User: The target is an ArsR family transcriptional regulator from Carnobacterium.

Target sequence: MEQDYKVYAKALKVLSDETRLKIIDLLGDGELCACDLLREFSITQPTLSYHMKTLCDSGLVVSRKDGSMVKYTIDHESLNALKTFFKHMSSGMPV

Starting nanobody, numbered sequentially: QVQLVESGGGLVQPGRSLRLSCAASGYIDDILWMAWYRQAPGKQRELVASINLFGKTDYADSVKGRFTISRDNGKNTVYLQMNSLKPEDTAVYYCNVNDDDYWGQGTQVTVSS

Predicted structure:
Amino acid sequence: MEQDYKVYAKALKVLSDETRLKIIDLLGDGELCACDLLREFSITQPTLSYHMKTLCDSGLVVSRKDGSMVKYTIDHESLNALKTFFKHMSSGMPV
Amino acid sequence: QVQLVESGGGLVQPGRSLRLSCAASGYIDDILWMAWYRQAPGKQRELVASINLFGKTDYADSVKGRFTISRDNGKNTVYLQMNSLKPEDTAVYYCNVNDDDYWGQGTQVTVSS
Repeated sequence: MEQDYKVYAKALKVLSDETRLKIIDLLGDGELCACDLLREFSITQPTLSYHMKTLCDSGLVVSRKDGSMVKYTIDHESLNALKTFFKHMSSGMPV
Repeated sequence: QVQLVESGGGLVQPGRSLRLSCAASGYIDDILWMAWYRQAPGKQRELVASINLFGKTDYADSVKGRFTISRDNGKNTVYLQMNSLKPEDTAVYYCNVNDDDYWGQGTQVTVSS
């Protein structure tokens, strides 16, 4: 298996934030807009925009324009890469 | 803050190839998204290609199939392989990280017979 620890470390650093973890959890139920997400937090819109930019730059979240609105979804391929990485660590691979 | 150094530009004939490199240094731990922009004289800077942390790429329609972006996460370096160059590709090419408003000097690419 190719080792890509720098990618995983950066991705885990992105997820090591309480707000970003909650955002990922909320998006697990489907696509949301910024207004939907703002209702779940006691943060400002600029603060949410920073978190969403970080998540999108990492590739863990995808944004799309829907008219004047921006909507967000999880990128399941990228999230599954993290799951697979952890699964390999716990799978009882030969020593 | 991050420092960006572009290289690999030059004068080439149409149909030829160039490979651009951009090395990032300084505060590199937060670099997630990397990209190449270009700016021709009298035009606005435009996004050419981007690559996210997990390696998913995106391209401007004008360069699809001809240009390939890649990155070396160990060296915090982004590359642009430019094949089948056309005169309309003539521009100063800039790399960028996280779509921030920090720019290097750029590297000139001139495609001319």

All structures and outcomes here are computed predictions, not measurements.

What happens with histidine in place of the binder's Leu53 and glutamine in place of Phe54?

Expert: The modelled interaction gets much weaker. In CDR2, Leu53 rests against target Val7, Lys10, Ala11 and Ser58, and Phe54 against Val7, Ala11, Leu60, Ser78 and Ala81. The mutant has no reliable pose, probably because polar side chains suit this largely hydrophobic patch poorly.

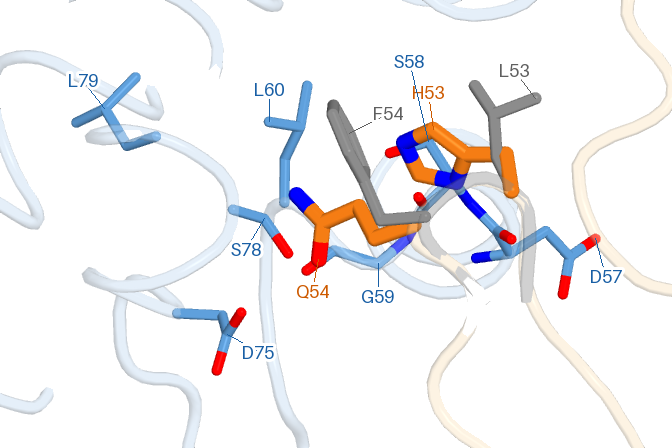
His53 and Gln54 overlaid on the earlier pose near target Ser58, Leu60 and Ser78, with old side chains gray, new ones orange and target residues blue. The close-ups each come from a single predicted structure, whose polar contacts are dashed; the text goes by what most predictions agree on, which may be fewer bonds.

User: And aspartate in place of Asn52, with proline in place of Leu53?

Expert: This is predicted to diminish binding greatly. Asn52 normally touches target Gly59, but the mutant cannot be placed confidently. Proline may both remove leucine's packing and distort the loop.

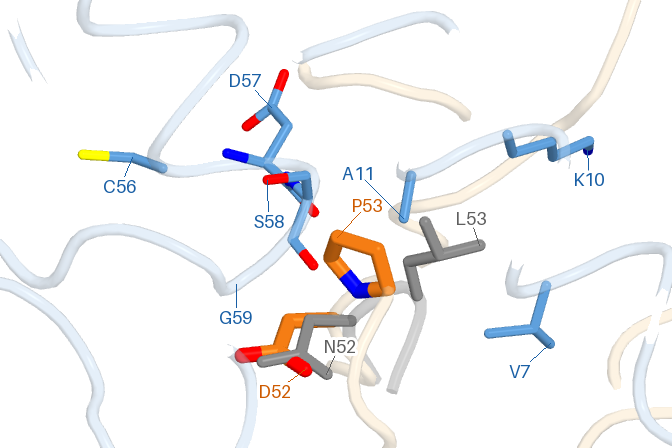
Asp52 and Pro53 overlaid on the earlier pose near target Val7, Ala11 and Gly59.

User: What about leucine in place of Ile28 and alanine in place of Asp29?

Expert: The modelled interaction weakens. Both original CDR1 residues graze target Lys10, and Asp29 also Lys13; neither replacement keeps a steady contact. Binder Asn76 loses its hydrogen bond to Lys10. Removing an acid near lysines may contribute.

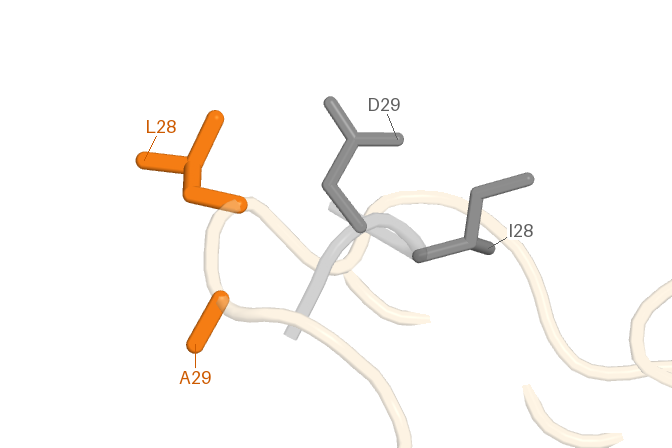
Leu28 and Ala29, with the old binder overlaid on the new pose and no target residue near enough to draw.

User: Glycine in place of Asp30 and glutamate in place of Asn98?

Expert: Predicted binding diminishes sharply, leaving no dependable pose. Asp30 normally forms a salt bridge with target Lys13, and Asn98 a backbone hydrogen bond with target Lys53. Glycine cannot make that bridge, though either replacement could be responsible.

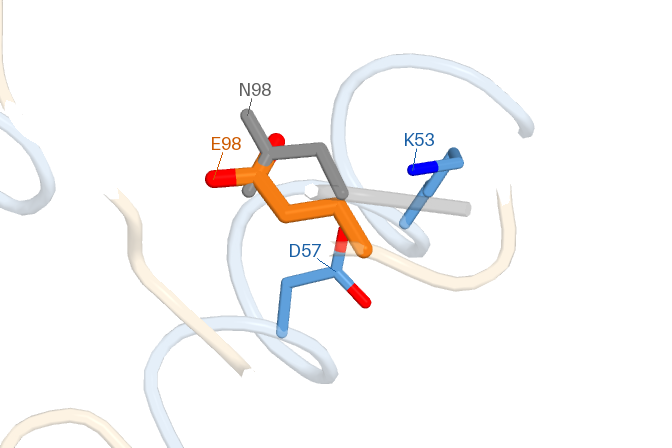
Glu98 beside target Lys53 and Asp57.

User: How about threonine in place of Asp99 and glutamate in place of Asp101?

Expert: These are predicted to boost binding, and this mutant becomes the working design. Neither CDR3 aspartate holds a steady contact. Thr99 now lies against target Lys53 and hydrogen-bonds to Asp57, while Glu101 forms a salt bridge with Lys53. Threonine plausibly relieves repulsion from Asp57, and glutamate reaches farther, apparently outweighing hydrogen bonds lost by binder Asn76 and Asn98.

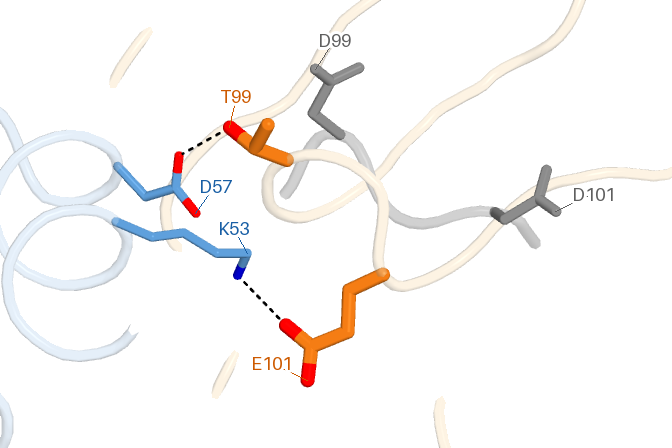
Thr99 and Glu101 with target Lys53 and Asp57.

User: Valine in place of Ile28 and phenylalanine in place of Leu53?

Expert: The modelled interaction becomes far weaker, with no trustworthy pose. The working design's Ile28 makes a backbone hydrogen bond to target Lys10, which valine could keep. The likelier problem is a ring crowding leucine's place by target Val7 and Ala11.

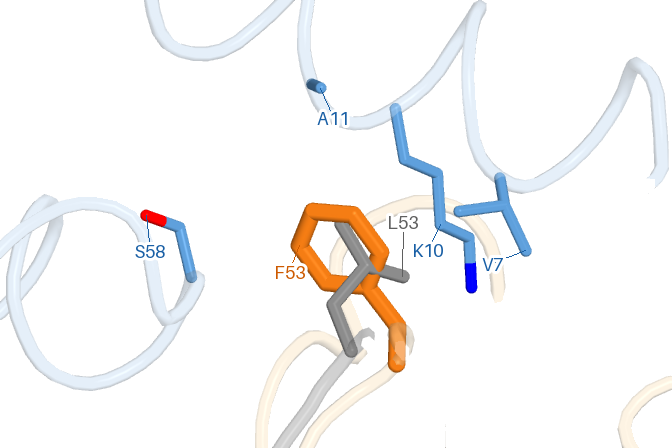
Phe53 near target Val7, Lys10, Ala11 and Ser58.

User: Serine in place of Asp29, with isoleucine in place of Leu32?

Expert: This is predicted to diminish binding. Ser29 gains a hydrogen bond to target Lys13, but binder Ile28 loses its bond to Lys10. Ile32 keeps target Val14 and Asp57 while trading Ser58 for Thr54, so its different branching may fit less well.

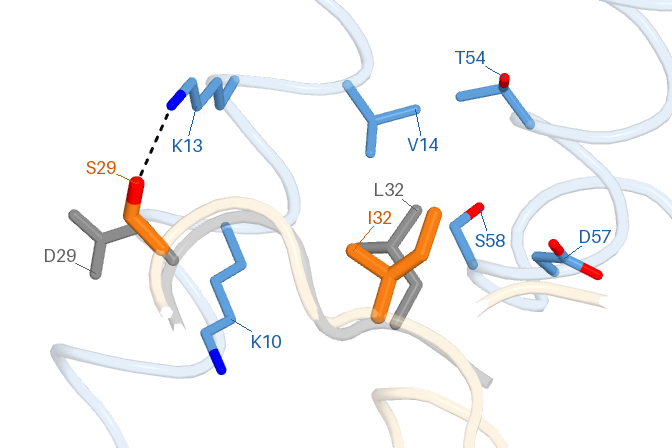
Ser29 and Ile32 with target Lys13, Val14 and Thr54.

User: What does tryptophan in place of Asp29 do, with arginine in place of Leu32?

Expert: Predicted binding diminishes greatly, and no convincing pose emerges. Asp29 only brushes the target, whereas Leu32 nestles against target Val14, Asp57 and Ser58, where a long, charged side chain may be hard to accommodate.

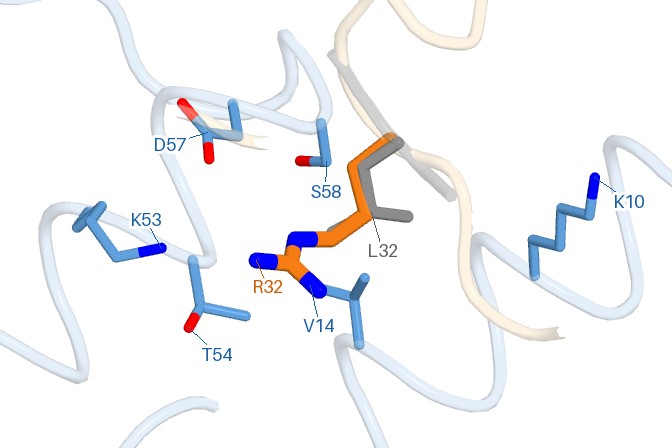
Arg32 near target Val14, Asp57 and Ser58.

User: Glycine in place of Leu32 and tyrosine in place of Asn98?

Expert: The modelled interaction gets much weaker, without a reliable pose. Glycine removes the side chain covering target Val14, a plausible cost. Tyrosine also adds bulk where Asn98 only skims target Lys53 and Asp57.

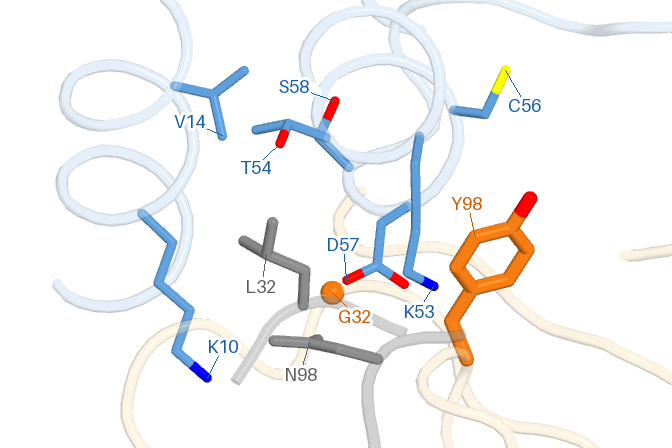
Gly32 and Tyr98 with target Val14, Lys53 and Asp57.

User: And tyrosine in place of Phe54, with arginine in place of Lys56?

Expert: The pair is predicted to diminish binding sharply. Tyr54 keeps phenylalanine's neighbours, and Arg56 turns a marginal contact into salt bridges with target Asp75 and Glu77, although binder Ile28 loses its backbone bond. The contacts hardly explain the drop; burying tyrosine's hydroxyl may be costly.

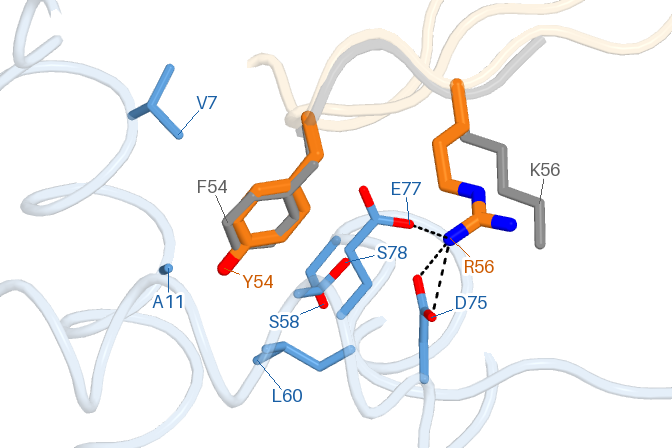
Tyr54 and Arg56 beside target Leu60, Asp75 and Glu77.

User: Leucine in place of Ile28 and tyrosine in place of Leu53?

Expert: The modelled interaction is far weaker, and the mutant's placement is uncertain. Leu28 may contribute, but another aromatic at 53 faring badly suggests limited room between target Val7, Ala11 and Ser58.

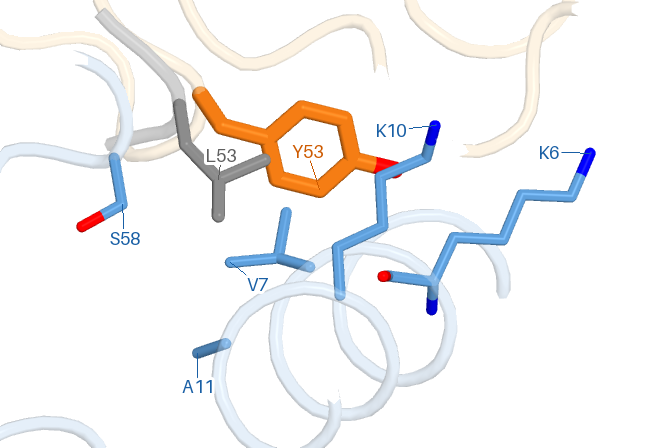
Tyr53 near target Val7, Ala11 and Ser58.

User: What about threonine in place of Ile28 and aspartate in place of Trp33?

Expert: Predicted binding is about unchanged, so neither is kept. Thr28 preserves the backbone bond to target Lys10. Asp33, like tryptophan, touches target Asp57, adding a hydrogen bond between backbones that may offset their like charges.

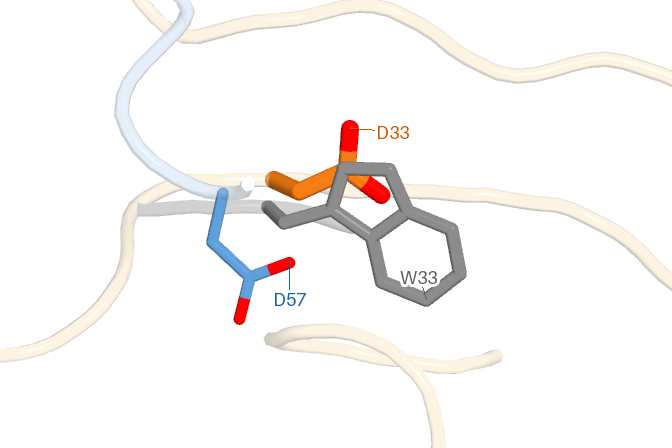
Asp33 beside target Asp57.

User: Tryptophan in place of Asp29 and lysine in place of Asn52?

Expert: The modelled interaction gets weaker. Trp29 spreads over target Lys6, Lys10 and Lys13, and Lys52 still touches Gly59. Binder Phe54 shifts from target Ser58 and Leu60 toward Ala11 and Ala81. That shift, or the lost negative charge, may outweigh the added packing.

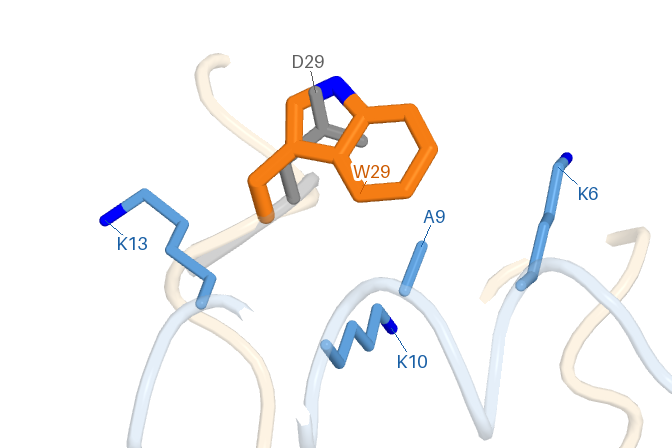
Trp29 with target Lys6, Lys10 and Lys13.

User: Threonine in place of Ile31, with tyrosine in place of Phe54?

Expert: This is predicted to diminish binding greatly. Position 31 still hydrogen-bonds to target Lys10, but Tyr54 keeps only Val7 and Ser78, losing Ser58, Gly59 and Leu60. Suspicion again falls on the hydroxyl, though it is not tested alone.

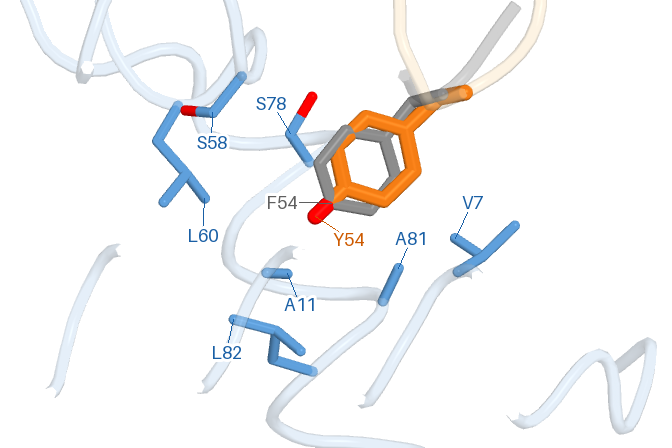
Tyr54 near target Val7, Leu60 and Ser78.

User: How about tryptophan in place of Asp30 and arginine in place of Trp33?

Expert: The modelled interaction gets stronger, making this the working design. Trp30 gives up a salt bridge to lie across target Lys13, Val14 and Thr54, while binder Asp29 takes over pairing with Lys13. Arg33 stays against target Asp57, whose charge may suit it. Binder Thr99 and Glu101 also gain contact with target Lys53. Either replacement could drive the gain.

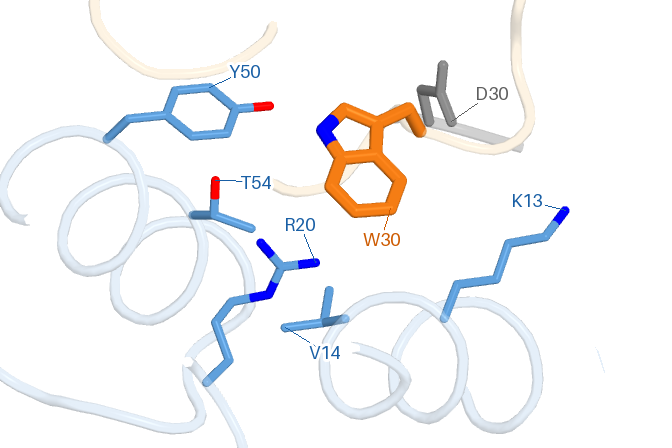
Trp30 with target Lys13, Val14 and Thr54.

User: Aspartate in place of Ile28 and arginine in place of Thr99?

Expert: Predicted binding diminishes. Asp28 gains a salt bridge with target Lys6, and Arg99 one with Asp57. However, threonine's packing against target Lys53 disappears, as does binder Trp30's against Lys13. Exposed charge pairs may not repay the lost fit.

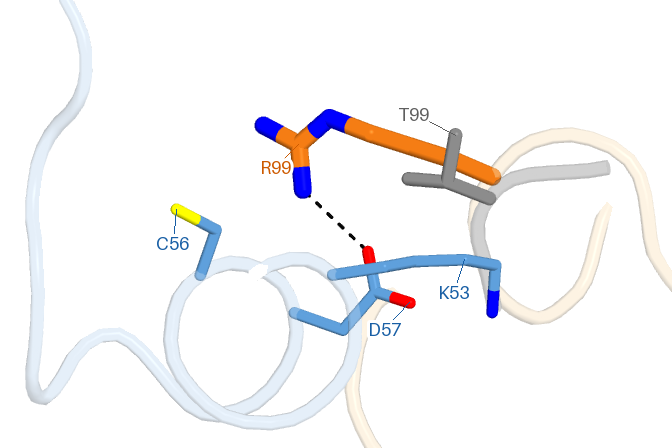
Arg99 beside target Lys53 and Asp57.

User: Serine in place of Leu53 and glutamine in place of Phe54?

Expert: The modelled interaction weakens greatly, leaving no credible pose. Two polar residues presumably cannot replace the hydrophobic cover over target Val7, Ala11 and Leu60.

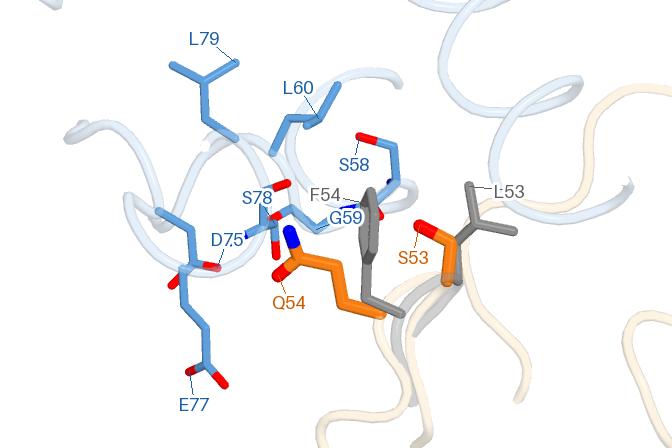
Ser53 and Gln54 overlaid on the earlier pose near target Ser58, Leu60 and Ser78.

User: And aspartate in place of both Trp30 and Asn52?

Expert: Predicted binding holds roughly level, and the working design stays. Asp30 reclaims the salt bridge to target Lys13 from binder Asp29, and Asp52 still touches target Gly59. Tryptophan thus seems dispensable here, unless Asp52 compensates for its loss.

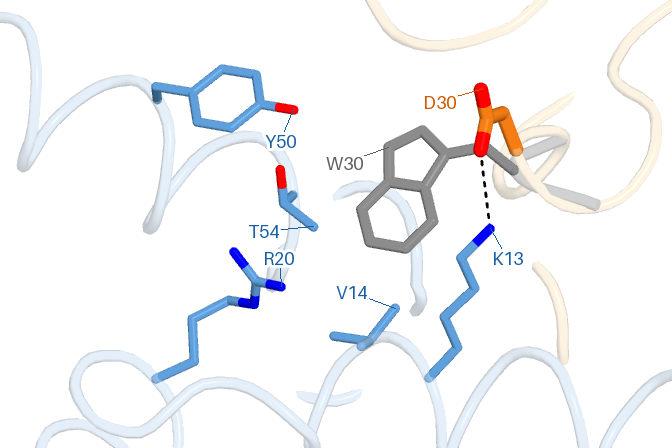
Asp30 near target Lys13, Val14 and Thr54.

User: Isoleucine in place of Leu53, with asparagine in place of Phe54?

Expert: These are predicted to diminish binding sharply. Ile53 keeps target Val7 and Lys10 but loses Ala11 and Ser58. Asn54 hydrogen-bonds to target Ser78, apparently a poor exchange for the ring's broad packing.

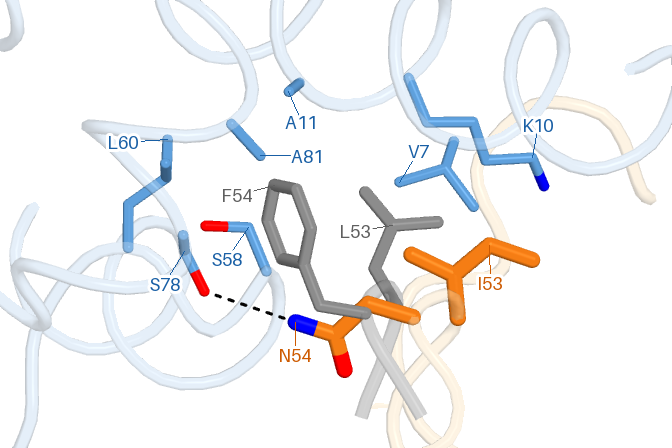
Ile53 and Asn54 with target Val7, Lys10 and Ser78.

User: Which design comes out best, and what does this target want?

Expert: The best carries Trp30, Arg33, Thr99 and Glu101. Its modelled interaction is much stronger than the starting nanobody's, with moderate confidence in the interface.

Its sequence: QVQLVESGGGLVQPGRSLRLSCAASGYIDWILRMAWYRQAPGKQRELVASINLFGKTDYADSVKGRFTISRDNGKNTVYLQMNSLKPEDTAVYYCNVNTDEYWGQGTQVTVSS

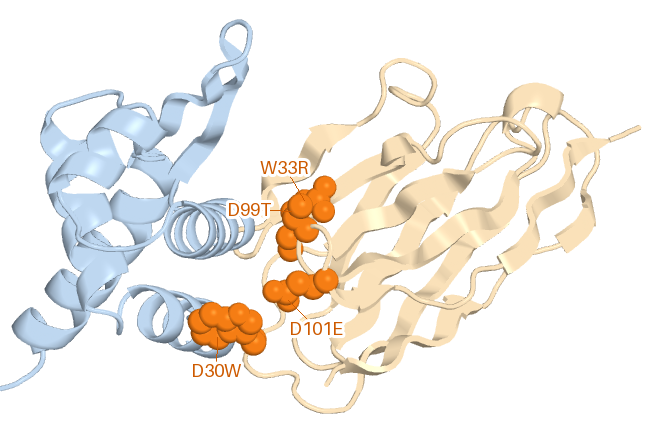
The whole complex, target pale blue and binder pale orange, with side chains that differ from the start as orange spheres.

The predictions favor keeping the binder's Leu53 and Phe54 on the target's Val7, Ala11 and Leu60 patch, and Leu32 against target Val14. Every mutant altering these hydrophobic positions fares worse, although paired replacements leave individual blame uncertain.

Around them, the predictions favor an aspartate at binder position 29 or 30 for target Lys13, and Thr99 with Glu101 for target Lys53 and Asp57. Binder positions 30, 33 and 52 appear more tolerant. They disfavor polar residues at 53 and 54, tyrosine at 54, rings at 53, and glycine or arginine at 32. Extra salt bridges alone do not ensure stronger predicted binding.